Nanobody substitutions against a Salmoninae S100 protein, step by step

The target is Protein S100 from Salmoninae, the salmon and trout group.

Target sequence: MAQPTPLEASLGALIMTFHKHAGSGDAKTLNKKELTNLIKAELPNIAGKGGPKVDDLMTMLDQDADGSVDFKEYITLIGSLAYACNCALVKSM

The binder is a nanobody, numbered here sequentially from its first residue.

Starting nanobody: QVQLVESGGGSVQPGGSLRLSCVVSGYTIVIIYPGWFRQVPGKGLEWVSGIWVINGAAYYADSVKGRFTISQDNAKNTVYLQMNSLKPEDTAMYYCAALAFDTDEFYLGAYWGKGTQVTVSS

The two are predicted to dock like this:
Amino acid sequence: MAQPTPLEASLGALIMTFHKHAGSGDAKTLNKKELTNLIKAELPNIAGKGGPKVDDLMTMLDQDADGSVDFKEYITLIGSLAYACNCALVKSM
Amino acid sequence: QVQLVESGGGSVQPGGSLRLSCVVSGYTIVIIYPGWFRQVPGKGLEWVSGIWVINGAAYYADSVKGRFTISQDNAKNTVYLQMNSLKPEDTAMYYCAALAFDTDEFYLGAYWGKGTQVTVSS
């Protein structure tokens, strides 16, 4: 069996991370507690210290005001973070 | 430090238009998801609109869809809310808000403006 490339493994990790935390209720979304746990556990260096409070983050991400974040919103956030990190790298060059 | 400063509020008759602006200052900030919220005194905060900078996807609350348009000018670090066909129920304090990445502190933050008043009355 061919081993996944690093990029393929990264895509798998992104997908599995969402579903690891979206365990309650509708497995297709993250509620406030699940999103908080994901950020604390998986993004401690970016959002752990002094990062956004869960209420602010959920308020800005939860466009339907139903208290949840779906996979599309999660991936859009992750992509935006990758873009922002790259902007920081380019500035330091 | 990061500051969001709204402008463009004011009084207008029903059916009128206003354009809100929010200037984001902070040399070290990469804006990710700017948007607008509003609050009627004595009520909770209501999300109005947001736009993802990475792909330009814009979203609106049902109560404003078709009447309000969000846009961003990245060169000026400014977010706009064009409000058309205004109704008395649109009367509120309007807040600019953004998820943004601080490149110096290396973290994701939520930032809020102080608000601009919009009043729609006969």

The structures and binding effects described here were all computed, not measured in a laboratory.

The first step made three substitutions in the nanobody: I54K, F106R and Y107R. Together they were predicted to weaken binding greatly, so the parent stayed as it was. In the parent, I54 in CDR2 touched the target's G79. In CDR3, F106 lay against the target's I46 and C85, and Y107 against I46 and G51. The model could not place the variant reliably, so its new contacts can't be read. A likely reason is that three positive charges replaced one greasy and two aromatic side chains facing a mostly nonpolar surface.

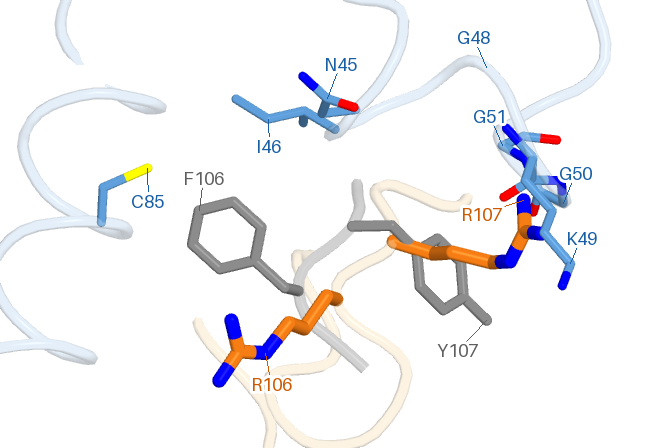
Close-up of Y107R and F106R laid onto the earlier design's pose, with the old side chains in gray, the new ones in orange and target residues including I46, G51 and C85 in blue. These views use one predicted model apiece and draw its polar contacts as dashes; a bond that most other predictions lack is treated as absent in the text.

The second step combined I54T, Y59G, L99D and F101G. This variant was expected to be a far weaker binder, and the parent was kept. L99 and F101, both in CDR3, had covered a good deal of the target: L99 met L57, M60 and L61, while F101 met I46, A84 and C85. In CDR2, I54 touched G79 and Y59 touched Q63. Again no dependable complex was modelled. The swaps probably cost greasy contact, since glycine has no side chain and aspartate brings a charge, but the four effects can't be separated.

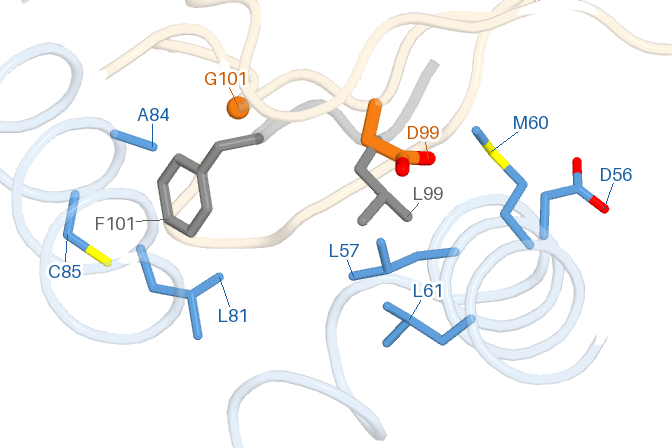
Close-up of F101G and L99D, with target residues including L57, M60, L61, A84 and C85.

Next came three CDR3 substitutions, F101L, T103L and F106Y. Predicted binding was weaker, and the parent did not change. Here the complex could be modelled. L101 kept the target's A84 and C85 but lost I46; Y106 kept I46 but lost C85; L103 still rested on A88, as T103 had. Further away, the nanobody's A110 and W112 both lost their contact with the target's M60. Leucine is smaller than phenylalanine and has no ring, which may explain the thinner contact at 101.

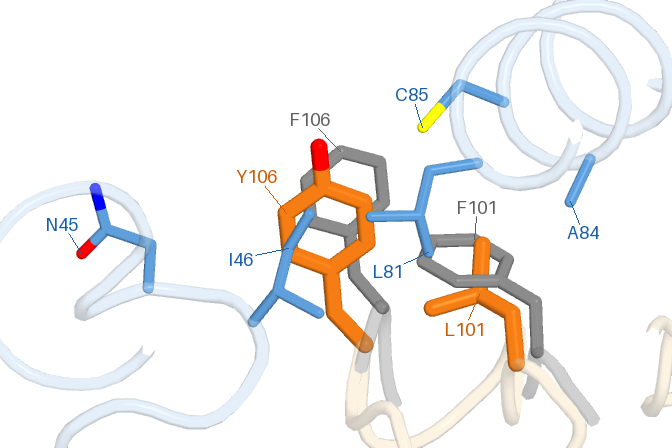
Close-up of F101L and F106Y, with target residues including I46, A84 and C85.

The fourth step brought I32V, Y33F, Y59S and L108P. It was predicted to bind far more weakly than the parent, which was retained. In CDR1, I32 sat on the target's S80, and Y33 met M60 and hydrogen-bonded to Q63; Y59 also met Q63. L108 in CDR3 paired backbone to backbone with I46 and touched L81. The variant's pose was not trustworthy. Proline has no backbone N–H to offer, so L108P may have disturbed that pairing, though three other changes came with it.

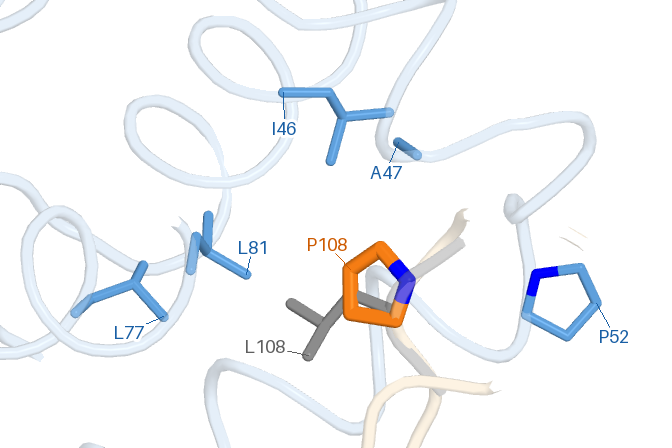
Close-up of L108P, with target residues including I46 and L81.

In the fifth step, L99I and F101Y were made together in CDR3. Predicted binding was about the same, so the parent was not replaced. I99 held all three of L99's target contacts, L57, M60 and L61. Y101 kept I46, A84 and C85, added L81, and formed a hydrogen bond to the backbone of I46. Against that, L108 lost its backbone pairing with I46 while gaining contact with L57, F106 lost C85, and Y107 lost I46. Gains and losses may simply have balanced, as both new side chains resemble the old ones in size.

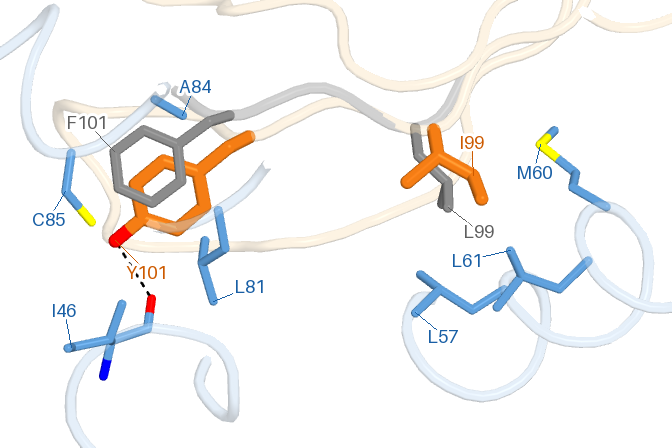
Close-up of F101Y and L99I, with target residues including I46, L57, M60, L61 and L81.

The next step tried I32P, I54T and A110L. The result was a much poorer predicted binder, and the parent stood. These positions had touched the target at S80, G79 and M60 respectively, with I32 in CDR1, I54 in CDR2 and A110 in CDR3. No replacement contacts could be read, because the complex was not modelled with confidence. Leucine is much bulkier than alanine and may have crowded its site, but the step can't show which substitution did the harm.

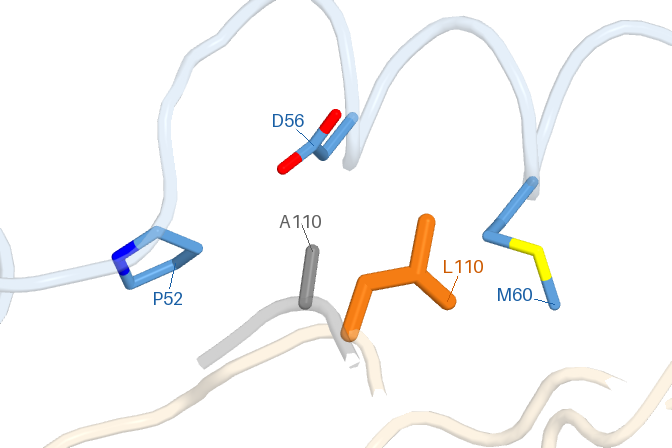
Close-up of A110L, with target residues P52, D56 and M60.

Step seven consisted of Y33K in CDR1 with F106L and Y107H in CDR3. This combination was predicted to bind more tightly, and it became the new parent. K33 still lay against the target's Q63, though the tyrosine's hydrogen bond there and its contact with M60 were gone. L106 made only light contact with N45, I46 and A88, and H107 kept I46 but not G51. L108 gained L57. On balance these contacts don't explain the improvement, and no single substitution can be credited.

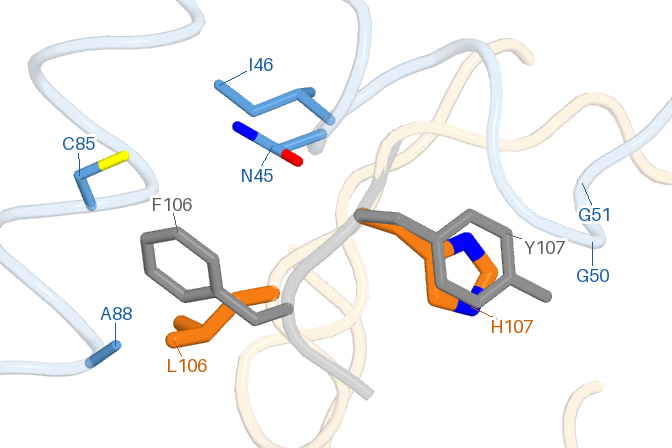
Close-up of Y107H and F106L, with target residues including N45, I46, G51 and A88.

From the new parent, the eighth step made I32Y and G109T. The pair was expected to bind far more weakly, so the parent was unchanged. I32 rested on the target's S80, while G109, in CDR3, only grazed L57. The model gave no dependable placement for the variant. Both new side chains are larger than the ones they replaced, and lack of room is a plausible cause at either position.

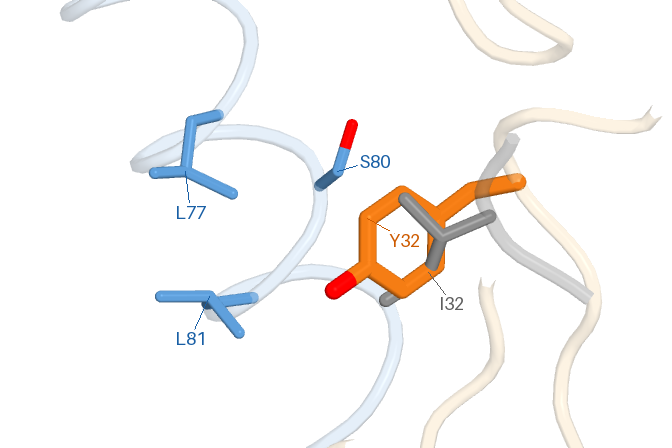
Close-up of I32Y, with target residues L77, S80 and L81.

The ninth step joined G35K in CDR1, Y59T in CDR2 and A110S in CDR3. Binding was predicted to be weaker, and the parent held its place. K35 gained something real in the model: a hydrogen bond to the backbone of the target's M60, plus contact with M60 itself, where G35 had no steady contact. But T59 lost the light touches Y59 had made on Q63 and E73, S110 kept M60 but lost D56, F37 lost M60, and W112 lost T59. The smaller threonine probably couldn't reach as far as tyrosine.

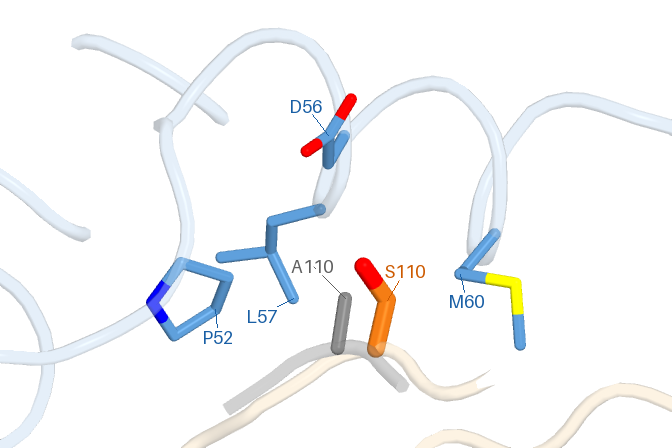
Close-up of A110S, with target residues including D56 and M60.

Four substitutions followed: W52F, L99S, L108V and A110L. The variant was a far poorer predicted binder, leaving the parent in place. F52 kept the target's T76 and L77 and added E73, and K33 even gained a salt bridge with E73. L110 kept D56 and M60 and added T59. However, S99 gave up L57 and L61 for M60, V108 lost L81 while keeping its backbone pairing with I46, and W112 lost T59 and M60. Replacing greasy L99 with small, polar serine likely hurt, though it was one change among four.

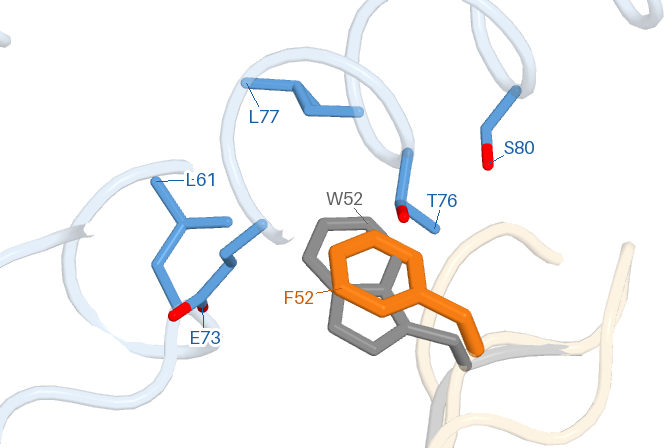
Close-up of W52F, with target residues including E73, T76 and L77.

The eleventh step made V30M, P34N and G35K in CDR1 and V53I in CDR2. Predicted binding was stronger, and this design became the parent. M30 stayed on the target's Y83, A84 and C87. K35 formed hydrogen bonds to the backbone of T59 and D62 and touched M60, while N34 brushed M60 and I53 had no steady contact. Elsewhere I54 gained Y83, F101 gained L81 and L108 gained P52, against lost contacts from K33, F37 and W47. Lysine's long, polar side chain may have helped at 35, but the same G35K had appeared in a losing combination, so its share is uncertain.

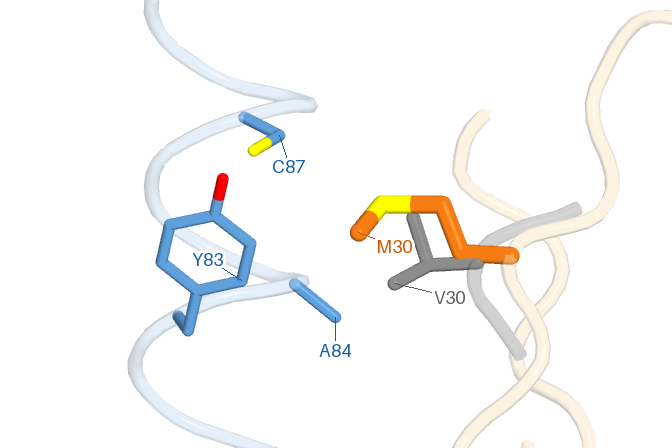
Close-up of V30M, with target residues Y83, A84 and C87.

Next, T28I, I54N, Y59K and A98V were combined. This was predicted to weaken binding greatly, and the parent stayed. N54 exchanged I54's contact with the target's Y83 for contact and a hydrogen bond with S80. K59 still touched Q63. I28 and V98 kept only the light contacts of their predecessors, with K91 and M60. L99 lost L61. Losing greasy contact at 54 may have mattered, but these modest shifts don't account for so large a drop.

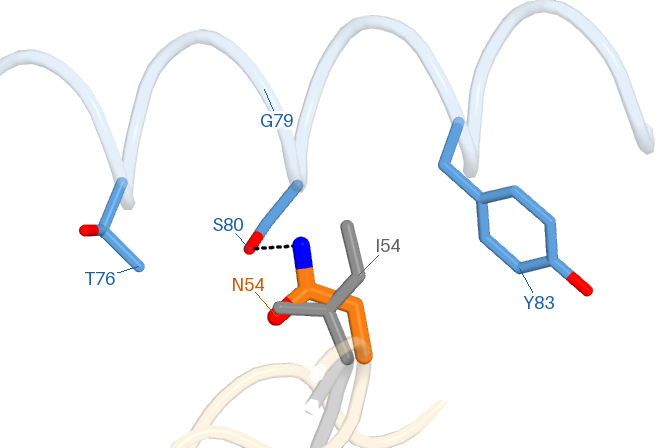
Close-up of I54N, with target residues including S80 and Y83.

The thirteenth step paired I32V in CDR1 with G109D in CDR3. The variant was expected to be a weaker binder, so the parent was kept. V32 remained on the target's S80. D109 lightly touched G50 and G51 as well as P52, which G109 had already grazed. L108 gained L81 but lost P52. Little was lost on paper, and the contacts leave the weaker prediction unexplained.

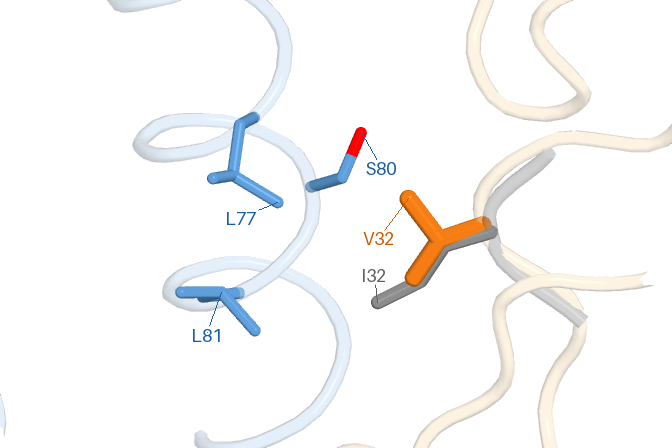
Close-up of I32V, with target residues L77, S80 and L81.

Two glycines came next, K35G in CDR1 and H107G in CDR3. Binding was predicted to be far weaker, and the parent remained. G35 lost K35's hydrogen bonds to the backbone of the target's T59 and D62, keeping only a faint touch on M60. G107 swapped H107's contact with G50 for a slight one with I46. W112 lost a hydrogen bond to D56 and L108 lost A47, though F37, W47 and L108 each gained a contact. The missing side chains are a probable cause, with the two positions inseparable.

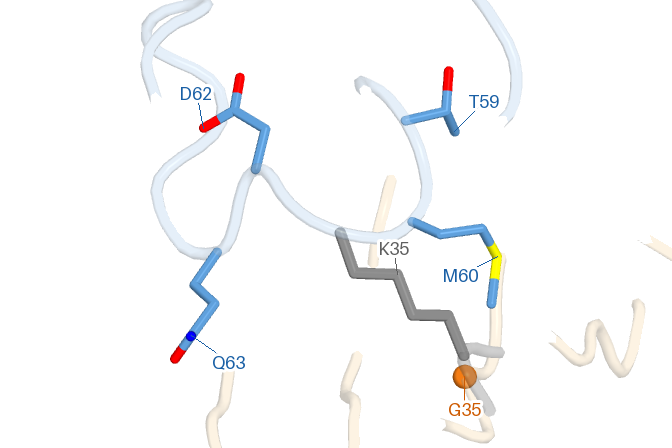
Close-up of K35G, with target residues T59, M60, D62 and Q63.

The fifteenth step introduced K33Y, Y59E and A110T. It made a much weaker predicted binder, and the parent was not displaced. Y33 touched the target's Q63 but gave up K33's hydrogen bond to the backbone of M60. T110 kept D56 and added P52. E59 came close to the target's E73, and two negative charges near each other probably repel. W52 also lost L61, and L99 lost both L57 and L61.

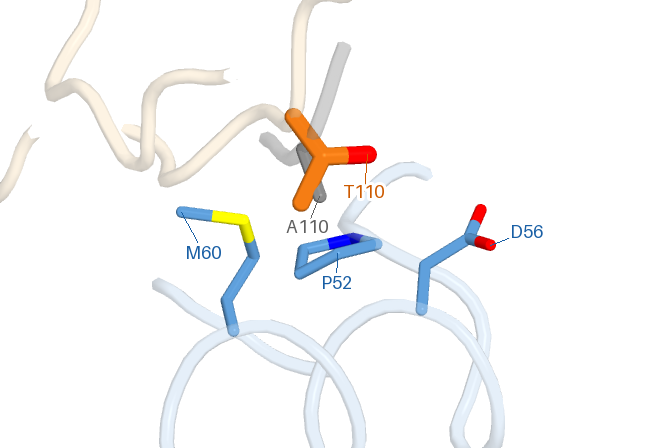
Close-up of A110T, with target residues P52, D56 and M60.

Then T28S, I54N, F101Y and G109R were made together. Predicted binding was far weaker, so the parent carried on. R109 gained a hydrogen bond to the backbone of the target's G50, and N54 again traded Y83 for S80. Y101 kept A84 and C85 but lost I46 and L81; S28 lost its faint touch on K91, and L99 lost L61. The new polar contacts apparently didn't make up for the greasy ones lost.

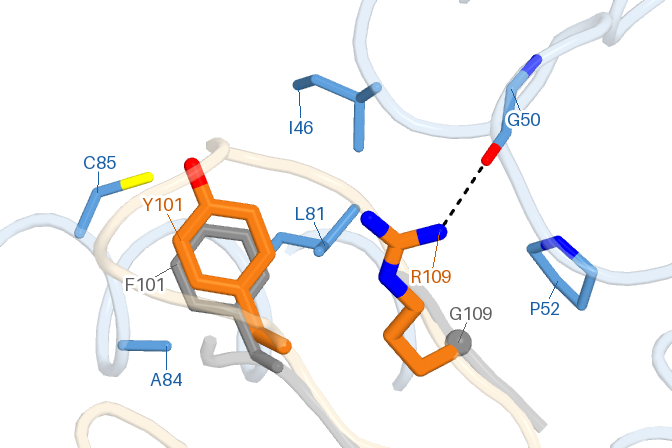
Close-up of F101Y and G109R, with target residues including I46, G50, L81, A84 and C85.

The seventeenth step made K33L, I54V, A97G and F101P. The set was predicted to bind far more weakly, and the parent was retained. K33 had hydrogen-bonded to the backbone of the target's M60, I54 had met Y83, A97 had met M60, and F101 had covered I46, L81, A84 and C85. No reliable pose emerged for the variant. Proline lacks phenylalanine's aromatic ring, and leucine can't form lysine's hydrogen bond, so either could have contributed.

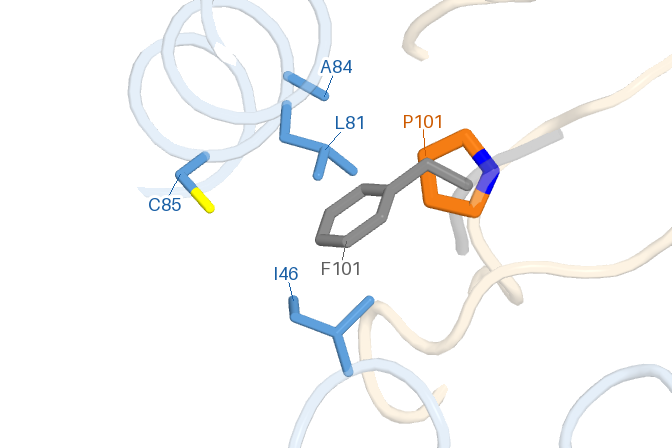
Close-up of F101P, with target residues I46, L81, A84 and C85.

The eighteenth step combined I31F in CDR1 with A110S in CDR3. The pair was predicted to strengthen binding, and it became the parent. F31, like I31, had no steady target contact. S110 kept D56, added P52, and formed hydrogen bonds to D56 and to the backbone of K53. L99 gained P52 and L108 gained L81, while A97 lost M60. Serine's small polar side chain plausibly suits this spot, but I31F came with it, and A110S had earlier been part of a weaker variant.

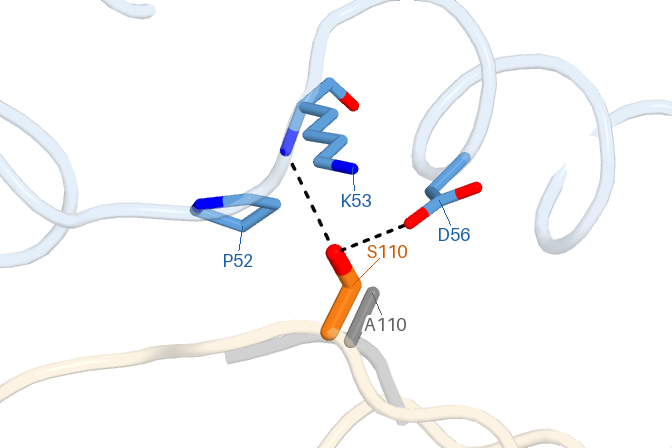
Close-up of A110S, with target residues P52, K53 and D56.

That last variant is the best design overall, predicted to bind far more tightly than the starting nanobody.

Final nanobody: QVQLVESGGGSVQPGGSLRLSCVVSGYTIMFIKNKWFRQVPGKGLEWVSGIWIINGAAYYADSVKGRFTISQDNAKNTVYLQMNSLKPEDTAMYYCAALAFDTDELHLGSYWGKGTQVTVSS

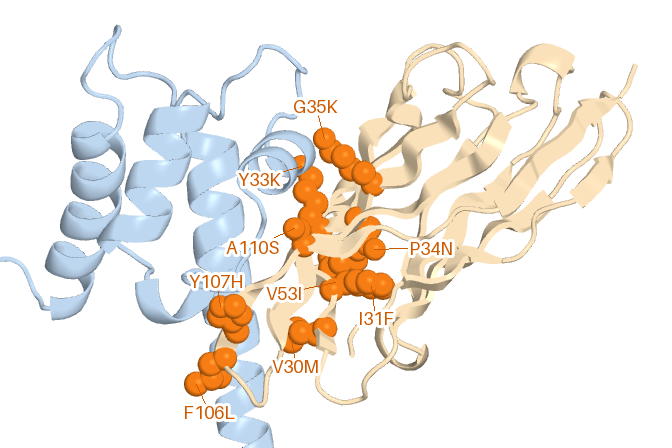
The whole final complex, with the target in pale blue, the binder in pale orange and the side chains that differ from the start as orange spheres.

What does this target want from a binder? The predictions favor a greasy core with a few well-placed polar groups around it. In CDR3, position 101 calls for a large aromatic side chain over the target's L81, A84 and C85: glycine, leucine and proline all appeared in weaker variants, while tyrosine was neutral once and part of a large loss once. Position 99 favors leucine or isoleucine against L57, M60 and L61, not aspartate or serine. Leucine at 108 is best left alone, as proline and valine both came with large losses.

In CDR2, W52 and I54 serve the greasy side of the interface, and every variant that replaced either was predicted to be far weaker. Y59, beside Q63, is also worth keeping; glycine, serine, threonine, lysine and glutamate all came in losing sets, and a negative charge there sits near E73. In CDR1, the predictions favor isoleucine at 32, methionine at 30, and lysines at 33 and 35 that can reach the target's backbone around M60, though lysine at 35 also had one losing outing. Near D56, serine at 110 looks useful in the final setting, while leucine and threonine came with large losses.

Things to avoid are arginines at 106 and 107, larger residues in place of G109, and glycine or proline where a side chain or backbone pairing does the work. Nearly all of this rests on substitutions made in groups, so each lesson is a lead to test one position at a time.